# Refining an antibody Fv against cytochrome b-c1 complex subunit 7

The target is cytochrome b-c1 complex subunit 7 from green plants: MSSFLQSLLDPKKSWLASLHMKALTTRLRKYGLRYDDLYDPYYDLDIKEALNRLPREIVDARNQRLKRAMDLSMKHEYLPEDLQKMQTPFRSYLQDMLALVKKERAEREALGALPLYQRTIP

The starting Fv, with its heavy and light chains each numbered sequentially: VH: QVQLVQSGAEVKKPGASVKVSCKASGYEFTDYAIHWVRQAPGQGLEWMGYINPVLDNTKYAQNFQDRVTMTRDTSISTAYMELSRLRSDDTAVYYCARDMGIFPTRGILDYWGQGTTVTVSS VL: DIVMSQSPSSLSASVGDRVTITCKSSQSLYNSLFKINGLAWYQQKPGKSPKLLIYWASSLQSGVPDRFSGSGSGTDFTLTISSLQPEDFATYYCQQYYRLPTFGQGTKLEIK

Modelled complex:
């Protein structure tokens, strides 16, 4: 069995990943955030484009969660525990659109390299 | 107590690469992005890029895009910055810094490492 | 990239003086969703790492004396030190984080 395959079966590495996910989940619940809320459209044009394509109600809900998290952070507070329990931090809304935007950009870049190639030889 | 401890000074020849480490302690490493900022002797601060350890994504300043790689090892709470094809004008102090923000108002650098002096000379 | 321009590049002042340092951005730093400006100020003493003074243009970082204040919005920002102390002689940087971060070139504050 290769050392790579044995590392996938290593309980210590799987246990550490579980601890990081647990810590992330706890922090997201404390601020009422989802994982997808952490993607920053000001730092990444693909994120900006993906958000522009999403339905307005999804973007508005995202913005409301971000406003609330910002207010809590500025006050050094967390959501009440009852509200923390109601959070769905891994309910995705962005990943499929982001993958589509990235695929389309890669296709445009590949086609941008082809025009001169196509002109020279059939 | 939040602390960022960087690797020791490096002396390199032109054309070589350097990899600087930044070990974080006193907080949940995956909750905060790590930025890298450099300062040439007698010069100002120059932002190089960041890595978000939970999203495992990076953004680099345009003038470093083709030479810099930022990585992390969450198991030891350590971020890395590798700069390749070194030139004499890469001689600088290199800092890691923690991003205070949880979400899209990022880039507030509240804790800084002690700096790593990299000297590039023939 | 958003270009940050500081003024002056250097100045000399005496203990007790009121000092202002300005920072101008090539585009607005105002985030209308959060109603904040994406601007921070840092202090750096020789041989030391930068220290965060002010964020969101006007919010004072914990542990920073209240003689430091920040003001401004949009493209024009000011750091004010109301009564200089001996420990305030340093280089000061503004930094925007409305987009990918960029720093001003710095303002060196020297003792007269």
């Amino acid at each position: 069995m290769s050392s790579f395959l044995q590392s996938l079966l290593d309980p210590k590495k799987s246990w550490l990943a579980s601890l990081h996910m647990k810590a992330l989940t706890t922090r997201l619940r404390k601020y009422g955030l989802r994982y997808d809320d952490l993607y920053d459209p000001y730092y990444d044009l693909d994120i900006k484009e993906a958000l522009n394509r999403l339905p307005r109600e999804i973007v508005d809900a995202r913005n409301q969660r971000l406003k609330r998290a910002m207010d809590l952070s500025m006050k050094h507070e967390y959501l009440p525990e009852d509200l923390q329990k109601m959070q769905t931090p891994f309910r995705s809304y962005l990943q499929d659109m982001l993958a589509l935007v990235k695929k389309e950009r890669a296709e445009r870049e590949a086609l941008g390299a082809l025009p001169l190639y196509q002109r020279t030889i059939p | 107590q939040v602390q960022l401890v960087q690797s020791g000074a490096e002396v390199k020849k032109p054309g070589a690469s350097v990899k600087v480490s930044c070990k974080a302690s006193g907080y949940e490493f995956t909750d905060y992005a790590i930025h890298w900022v450099r300062q040439a002797p007698g010069q100002g601060l120059e932002w190089m890029g960041y890595i978000n350890p939970v999203l495992d994504n990076t953004k680099y300043a345009q003038n470093f895009q083709d030479r810099v790689t930022m990585t992390r090892d969450t198991s030891i709470s350590t971020a890395y910055m590798e700069l390749s094809r070194l030139r004499s004008d890469d001689t600088a102090v290199y800092y890691c810094a923690r991003d205070m923000g949880i979400f899209p108002t990022r880039g507030i650098l509240d804790y800084w490492g002690q700096g790593t002096t990299v000297t590039v000379s023939s | 990239d958003i270009v940050m321009s500081q003024s002056p590049s250097s100045l000399s002042a005496s203990v007790g003086d009121r000092v202002t340092i300005t920072c101008k951005s090539s585009q607005s730093l105002y985030n209308s969703l959060f109603k904040i400006n994406g601007l921070a100020w840092y202090q750096q003493k020789p041989g030391k790492s930068p220290k965060l003074l002010i964020y969101w243009a006007s919010s004072l970082q914990s542990g920073v004396p209240d003689r430091f204040s920040g003001s401004g919005s949009g493209t024009d920002f000011t750091l004010t030190i109301s009564s200089l102390q001996p420990e305030d002689f340093a280089t000061y940087y503004c930094q925007q984080y409305y987009r990918l971060p960029t720093f001003g070139q710095g303002t060196k504050l020297e003792i007269k």

All structures and outcomes here are computed predictions that no experiment has verified.

## The surface from target Leu24 to Tyr42

With leucine in place of heavy Val54, the variant's predicted grip on the target is looser than before. Valine, in CDR-H2, rests against target Leu24 and Tyr35 and hydrogen-bonds through its backbone to Tyr35. The variant yields no reliable pose, so its contacts cannot explain the loss. The starting design remains the template, the best design so far, on which each edit is made.

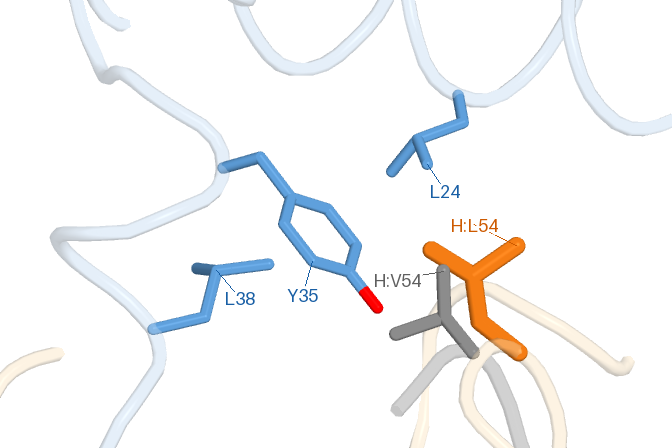
Leucine (orange) in place of heavy Val54 (gray), overlaid on the template's pose, with target Leu24, Tyr35 and Leu38 in blue. Throughout, dashed lines are the polar contacts of just the one model drawn; the text follows the consensus of the predictions, so the two can differ.

With arginine in place of light Tyr98, predicted affinity goes down. Both side chains lie against target Tyr42, but light Arg99 loses its contact with that ring, and heavy Ile102 loses target Arg27. An aromatic partner may suit Tyr42 better than a flexible, charged one. Tyrosine stays.

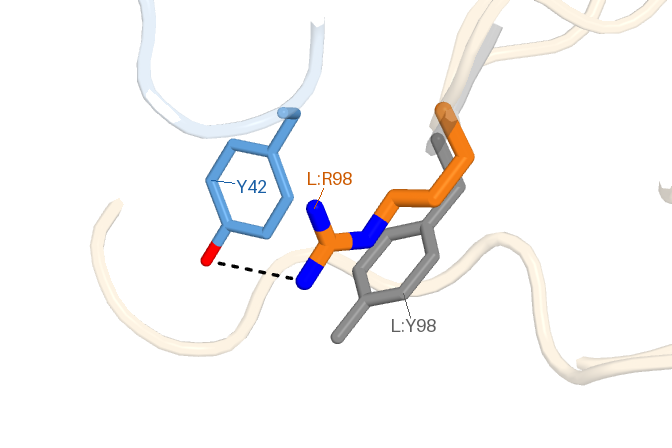
Arginine in place of light Tyr98, beside target Tyr42.

Leucine in place of heavy Ile102 seems to help modelled binding. Isoleucine touches target Arg27, while leucine reaches both Arg27 and Leu38. Elsewhere, heavy Asp31 gains a backbone hydrogen bond to target Arg27, and light Ile36 meets target Met70. Leucine is the same size as isoleucine but branches farther from the backbone, so the gain probably comes from shape. This variant becomes the template.

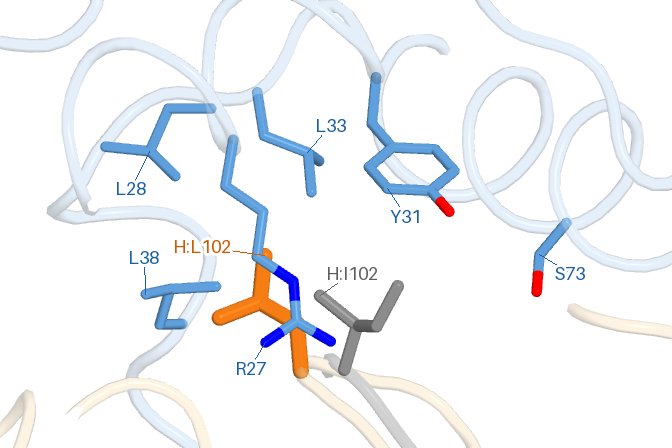
Leucine in place of heavy Ile102, among target residues including Arg27, Leu33 and Leu38.

On this template, arginine in place of light Tyr98 makes the computed grip far looser. Tyrosine only grazes target Tyr42 here, whereas arginine lies against it and adds a hydrogen bond. Across the interface, however, heavy Glu28 and Thr30 lose their hold on target His20, and Glu28 also leaves target Ala23. New hydrogen bonds from heavy Thr74 to target His20 and from the light Arg99 backbone to target Tyr43 apparently do not compensate. The edit is dropped.

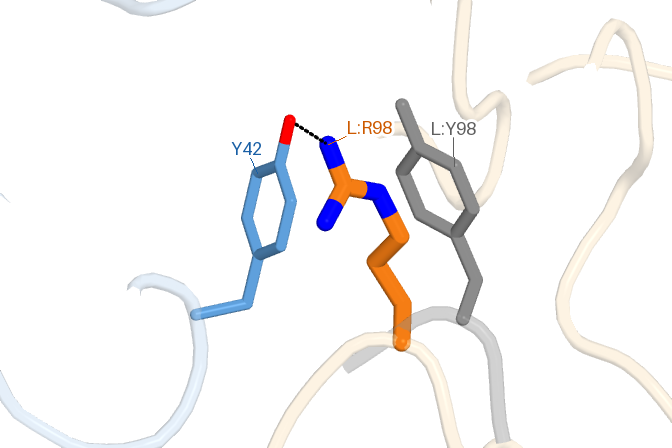
Arginine in place of light Tyr98, shown with target Tyr42.

With leucine in place of heavy Val54 on the same template, predicted affinity falls sharply. Leucine touches target His20 and Leu24 but gives up both of valine's interactions with target Tyr35. Neighbouring heavy Leu55 loses target Leu38, and heavy Asp31 and Asp56 each lose a hydrogen bond. One extra carbon may be enough to unseat the loop, and valine stays.

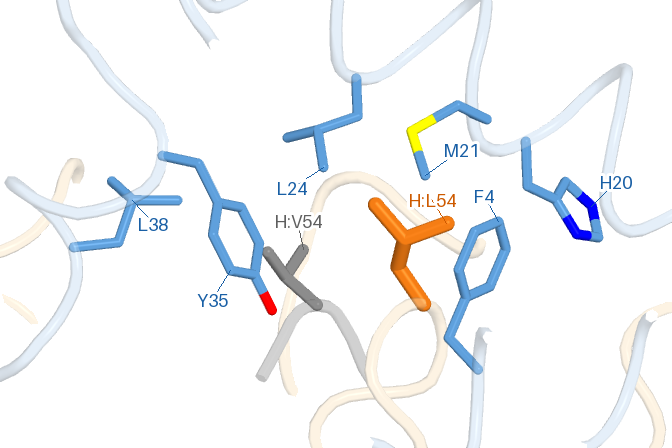
Leucine in place of heavy Val54, with target residues including His20, Leu24, Tyr35 and Leu38.

## The heavy loops near target Arg27 and Tyr39

Leucine in place of heavy Asp31 is predicted to help. Aspartate, in CDR-H1, engages only target Arg27, through a salt bridge, a backbone hydrogen bond and packing. Leucine gives up the polar bonds but spreads across target Ala23, Leu24 and Arg27. Heavy Tyr32 gains a hydrogen bond to that arginine, while heavy Asp56 lets go of target Ser3. Covering this nonpolar patch on the helix seems worth more than the salt bridge, whose partners must shed water to pair. The edit joins the template.

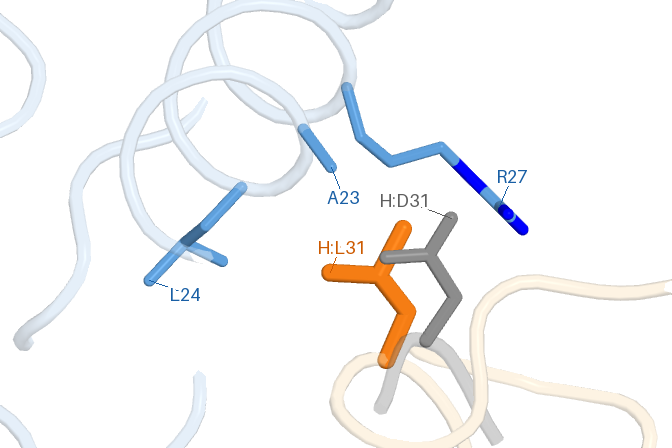
Leucine in place of heavy Asp31, with target Ala23, Leu24 and Arg27.

With tyrosine in place of heavy Pro104, the modelled grip is looser. Proline sits against target Met70, which tyrosine trades for target Asp40, Pro41 and Leu66. Proline restricts the backbone, so the wider reach may come at the cost of a well-shaped CDR-H3. The template keeps proline.

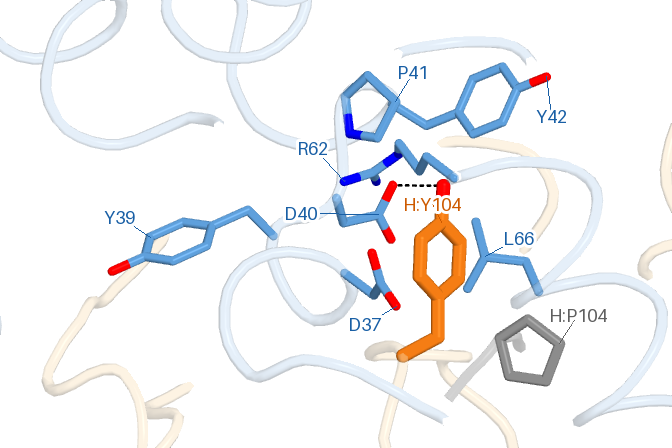
Tyrosine in place of heavy Pro104, with target residues including Asp40, Pro41 and Leu66.

With isoleucine in place of heavy Asn57, predicted affinity goes up. Asparagine has no consistent partner, whereas isoleucine settles against target Tyr39, whose ring offers a natural surface for a nonpolar side chain. Heavy Phe103 also gains contact with target Asp40, although heavy Arg106 loses its hydrogen bond to the backbone of target Leu38. Putting an idle position to work probably explains the gain, and the edit is carried forward.

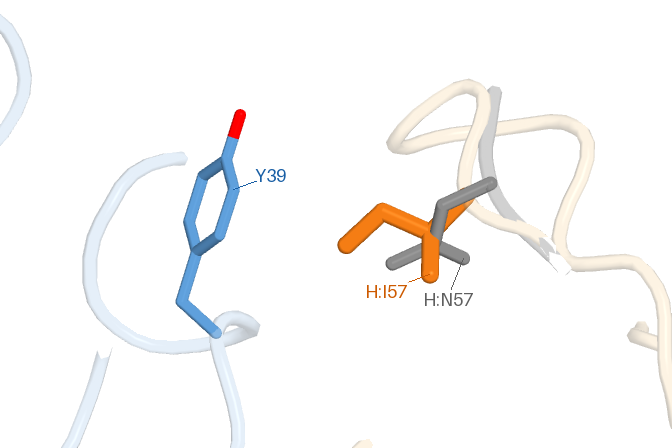
Isoleucine in place of heavy Asn57, beside target Tyr39.

## Nonpolar patches at target Met70, Tyr35 and Tyr43

Leucine in place of light Phe34 seems to do little or nothing to predicted binding. Either side chain covers target Leu66 and Met70, suggesting that the patch does not require a ring. Contacts in CDR-H3 rearrange: heavy Leu102 loses target Arg27 and Leu38, while heavy Gly101 and Phe103 gain backbone hydrogen bonds to target Arg27 and Ser73, respectively. With no clear advantage, the template is unchanged.

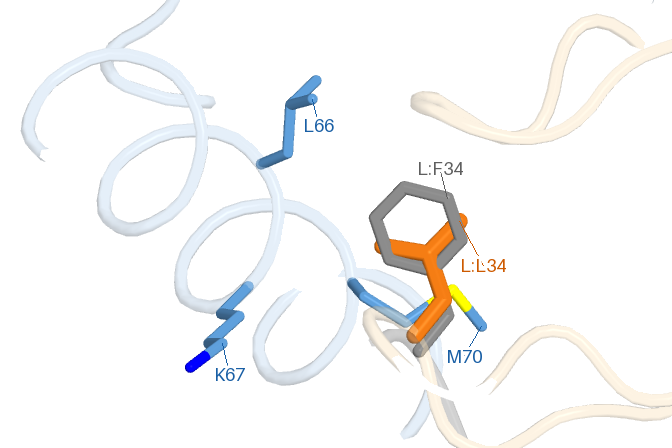
Leucine in place of light Phe34, with target Leu66, Lys67 and Met70.

With methionine in place of heavy Val54, the grip is expected to loosen. Methionine keeps the contact with target Leu24 and the backbone hydrogen bond to target Tyr35, and it reaches target Phe4 and Leu38. Yet it loses a backbone hydrogen bond to target Ser2 and, like leucine, no longer nestles against Tyr35. Compact valine appears to fit better than either larger side chain, and it stays.

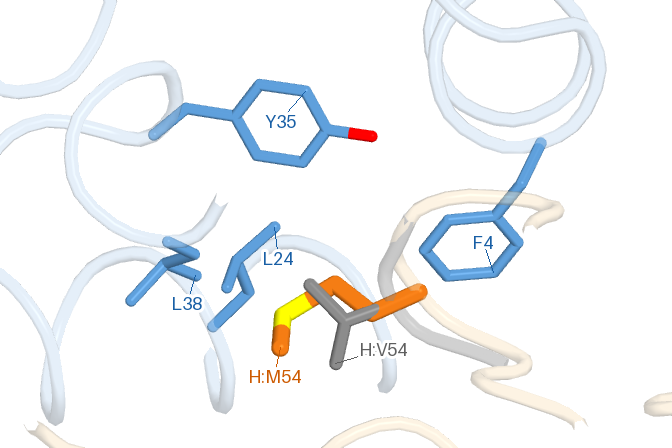
Methionine in place of heavy Val54, with target Phe4, Leu24, Tyr35 and Leu38.

With histidine in place of light Leu100, predicted affinity drops. Leucine presses against target Tyr43, which histidine only brushes. Heavy Arg106 also loses that ring, and heavy Phe103 loses target Asp40. The more polar histidine probably makes a poorer seat for a tyrosine that both chains help to hold, so leucine is retained.

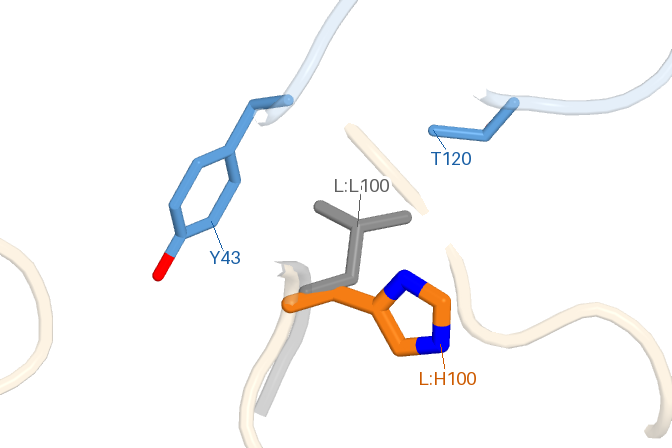
Histidine in place of light Leu100, with target Tyr43 and Thr120.

## The helix at target Ala23 and the loop at Asp40

Tyrosine in place of heavy Leu31 seems to hurt computed binding. It still touches target Ala23 and Arg27 and adds a hydrogen bond to the Ala23 backbone, but it misses target Leu24. Farther away, heavy Pro104 loses target Leu66, and heavy Arg106 exchanges its salt bridge with target Asp40 for a hydrogen bond to the target's Leu38 backbone. The new bonds apparently do not repay the losses, and leucine stays.

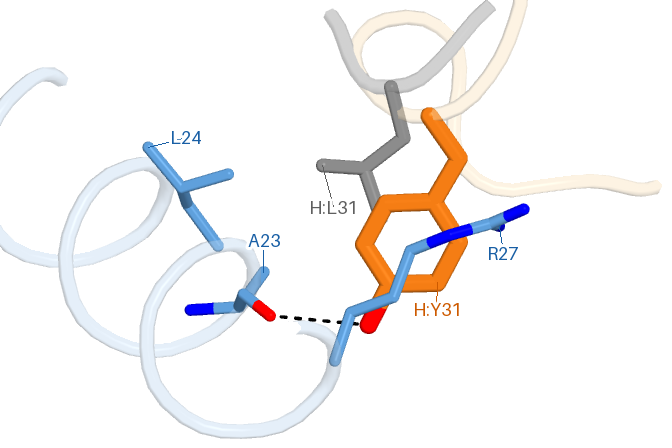
Tyrosine in place of heavy Leu31, with target Ala23, Leu24 and Arg27.

With phenylalanine in place of heavy Leu31, the predicted grip is looser than the template's. This ring touches target Leu24 and Arg27 but misses Ala23, and heavy Tyr32 no longer leans on the arginine. Each aromatic residue covers only part of leucine's patch, suggesting that a branched aliphatic chain follows this helix face better than a flat ring. The edit is set aside.

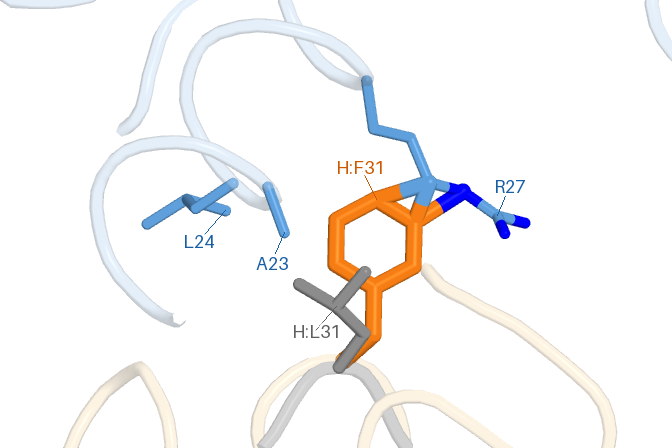
Phenylalanine in place of heavy Leu31, with target Ala23, Leu24 and Arg27.

With leucine in place of heavy Arg106, predicted affinity goes down. Arginine forms a salt bridge with target Asp40 and lies along target Tyr43, while leucine offers only a backbone hydrogen bond to Tyr43. Heavy Phe103 shifts from target Leu38 and Asp40 to target Leu33 and Ala69, and heavy Pro104 loses target Leu66. Arginine's charge and length probably help position CDR-H3, and it remains in the template.

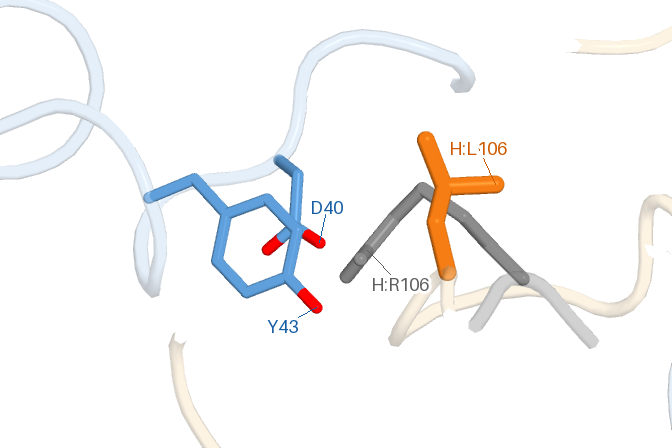
Leucine in place of heavy Arg106, with target Asp40 and Tyr43.

## The whole interface

The best design carries three heavy-chain edits: leucine in place of Asp31, isoleucine in place of Asn57 and leucine in place of Ile102. It is predicted to bind far better than the starting design, and its interface is modelled with confidence.

Its sequence is: VH: QVQLVQSGAEVKKPGASVKVSCKASGYEFTLYAIHWVRQAPGQGLEWMGYINPVLDITKYAQNFQDRVTMTRDTSISTAYMELSRLRSDDTAVYYCARDMGLFPTRGILDYWGQGTTVTVSS VL: DIVMSQSPSSLSASVGDRVTITCKSSQSLYNSLFKINGLAWYQQKPGKSPKLLIYWASSLQSGVPDRFSGSGSGTDFTLTISSLQPEDFATYYCQQYYRLPTFGQGTKLEIK

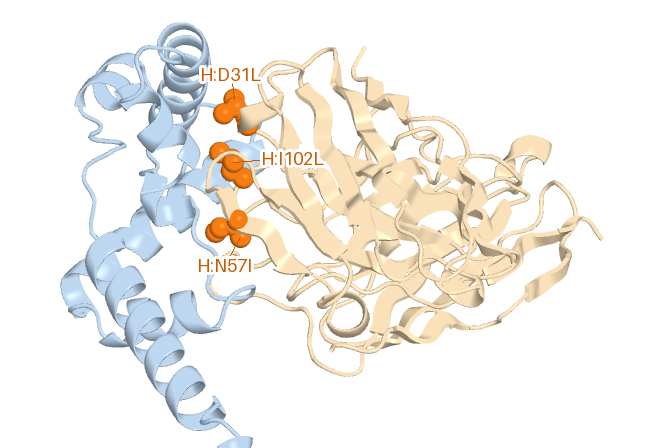
The final complex, with the target pale blue, the binder pale orange and the side chains that differ from the start as orange spheres.

The predictions favor well-fitted aliphatic side chains on the heavy loops: leucine at 31 across target Ala23, Leu24 and Arg27, compact valine at 54 against target Tyr35, isoleucine at 57 on target Tyr39, and leucine at 102 between target Arg27 and Leu38. They also favor keeping heavy Pro104 by target Leu66 and Met70, positively charged heavy Arg106 by target Asp40, aromatic light Tyr98 by target Tyr42, and nonpolar light Leu100 on target Tyr43. Light position 34 accepts phenylalanine or leucine.

They disfavor longer side chains at heavy 54, aromatic rings at heavy 31, tyrosine at heavy 104, leucine at heavy 106, arginine at light 98 and histidine at light 100. An added contact or hydrogen bond is no guarantee of better predicted binding, so weigh it against what the rest of the interface gives up.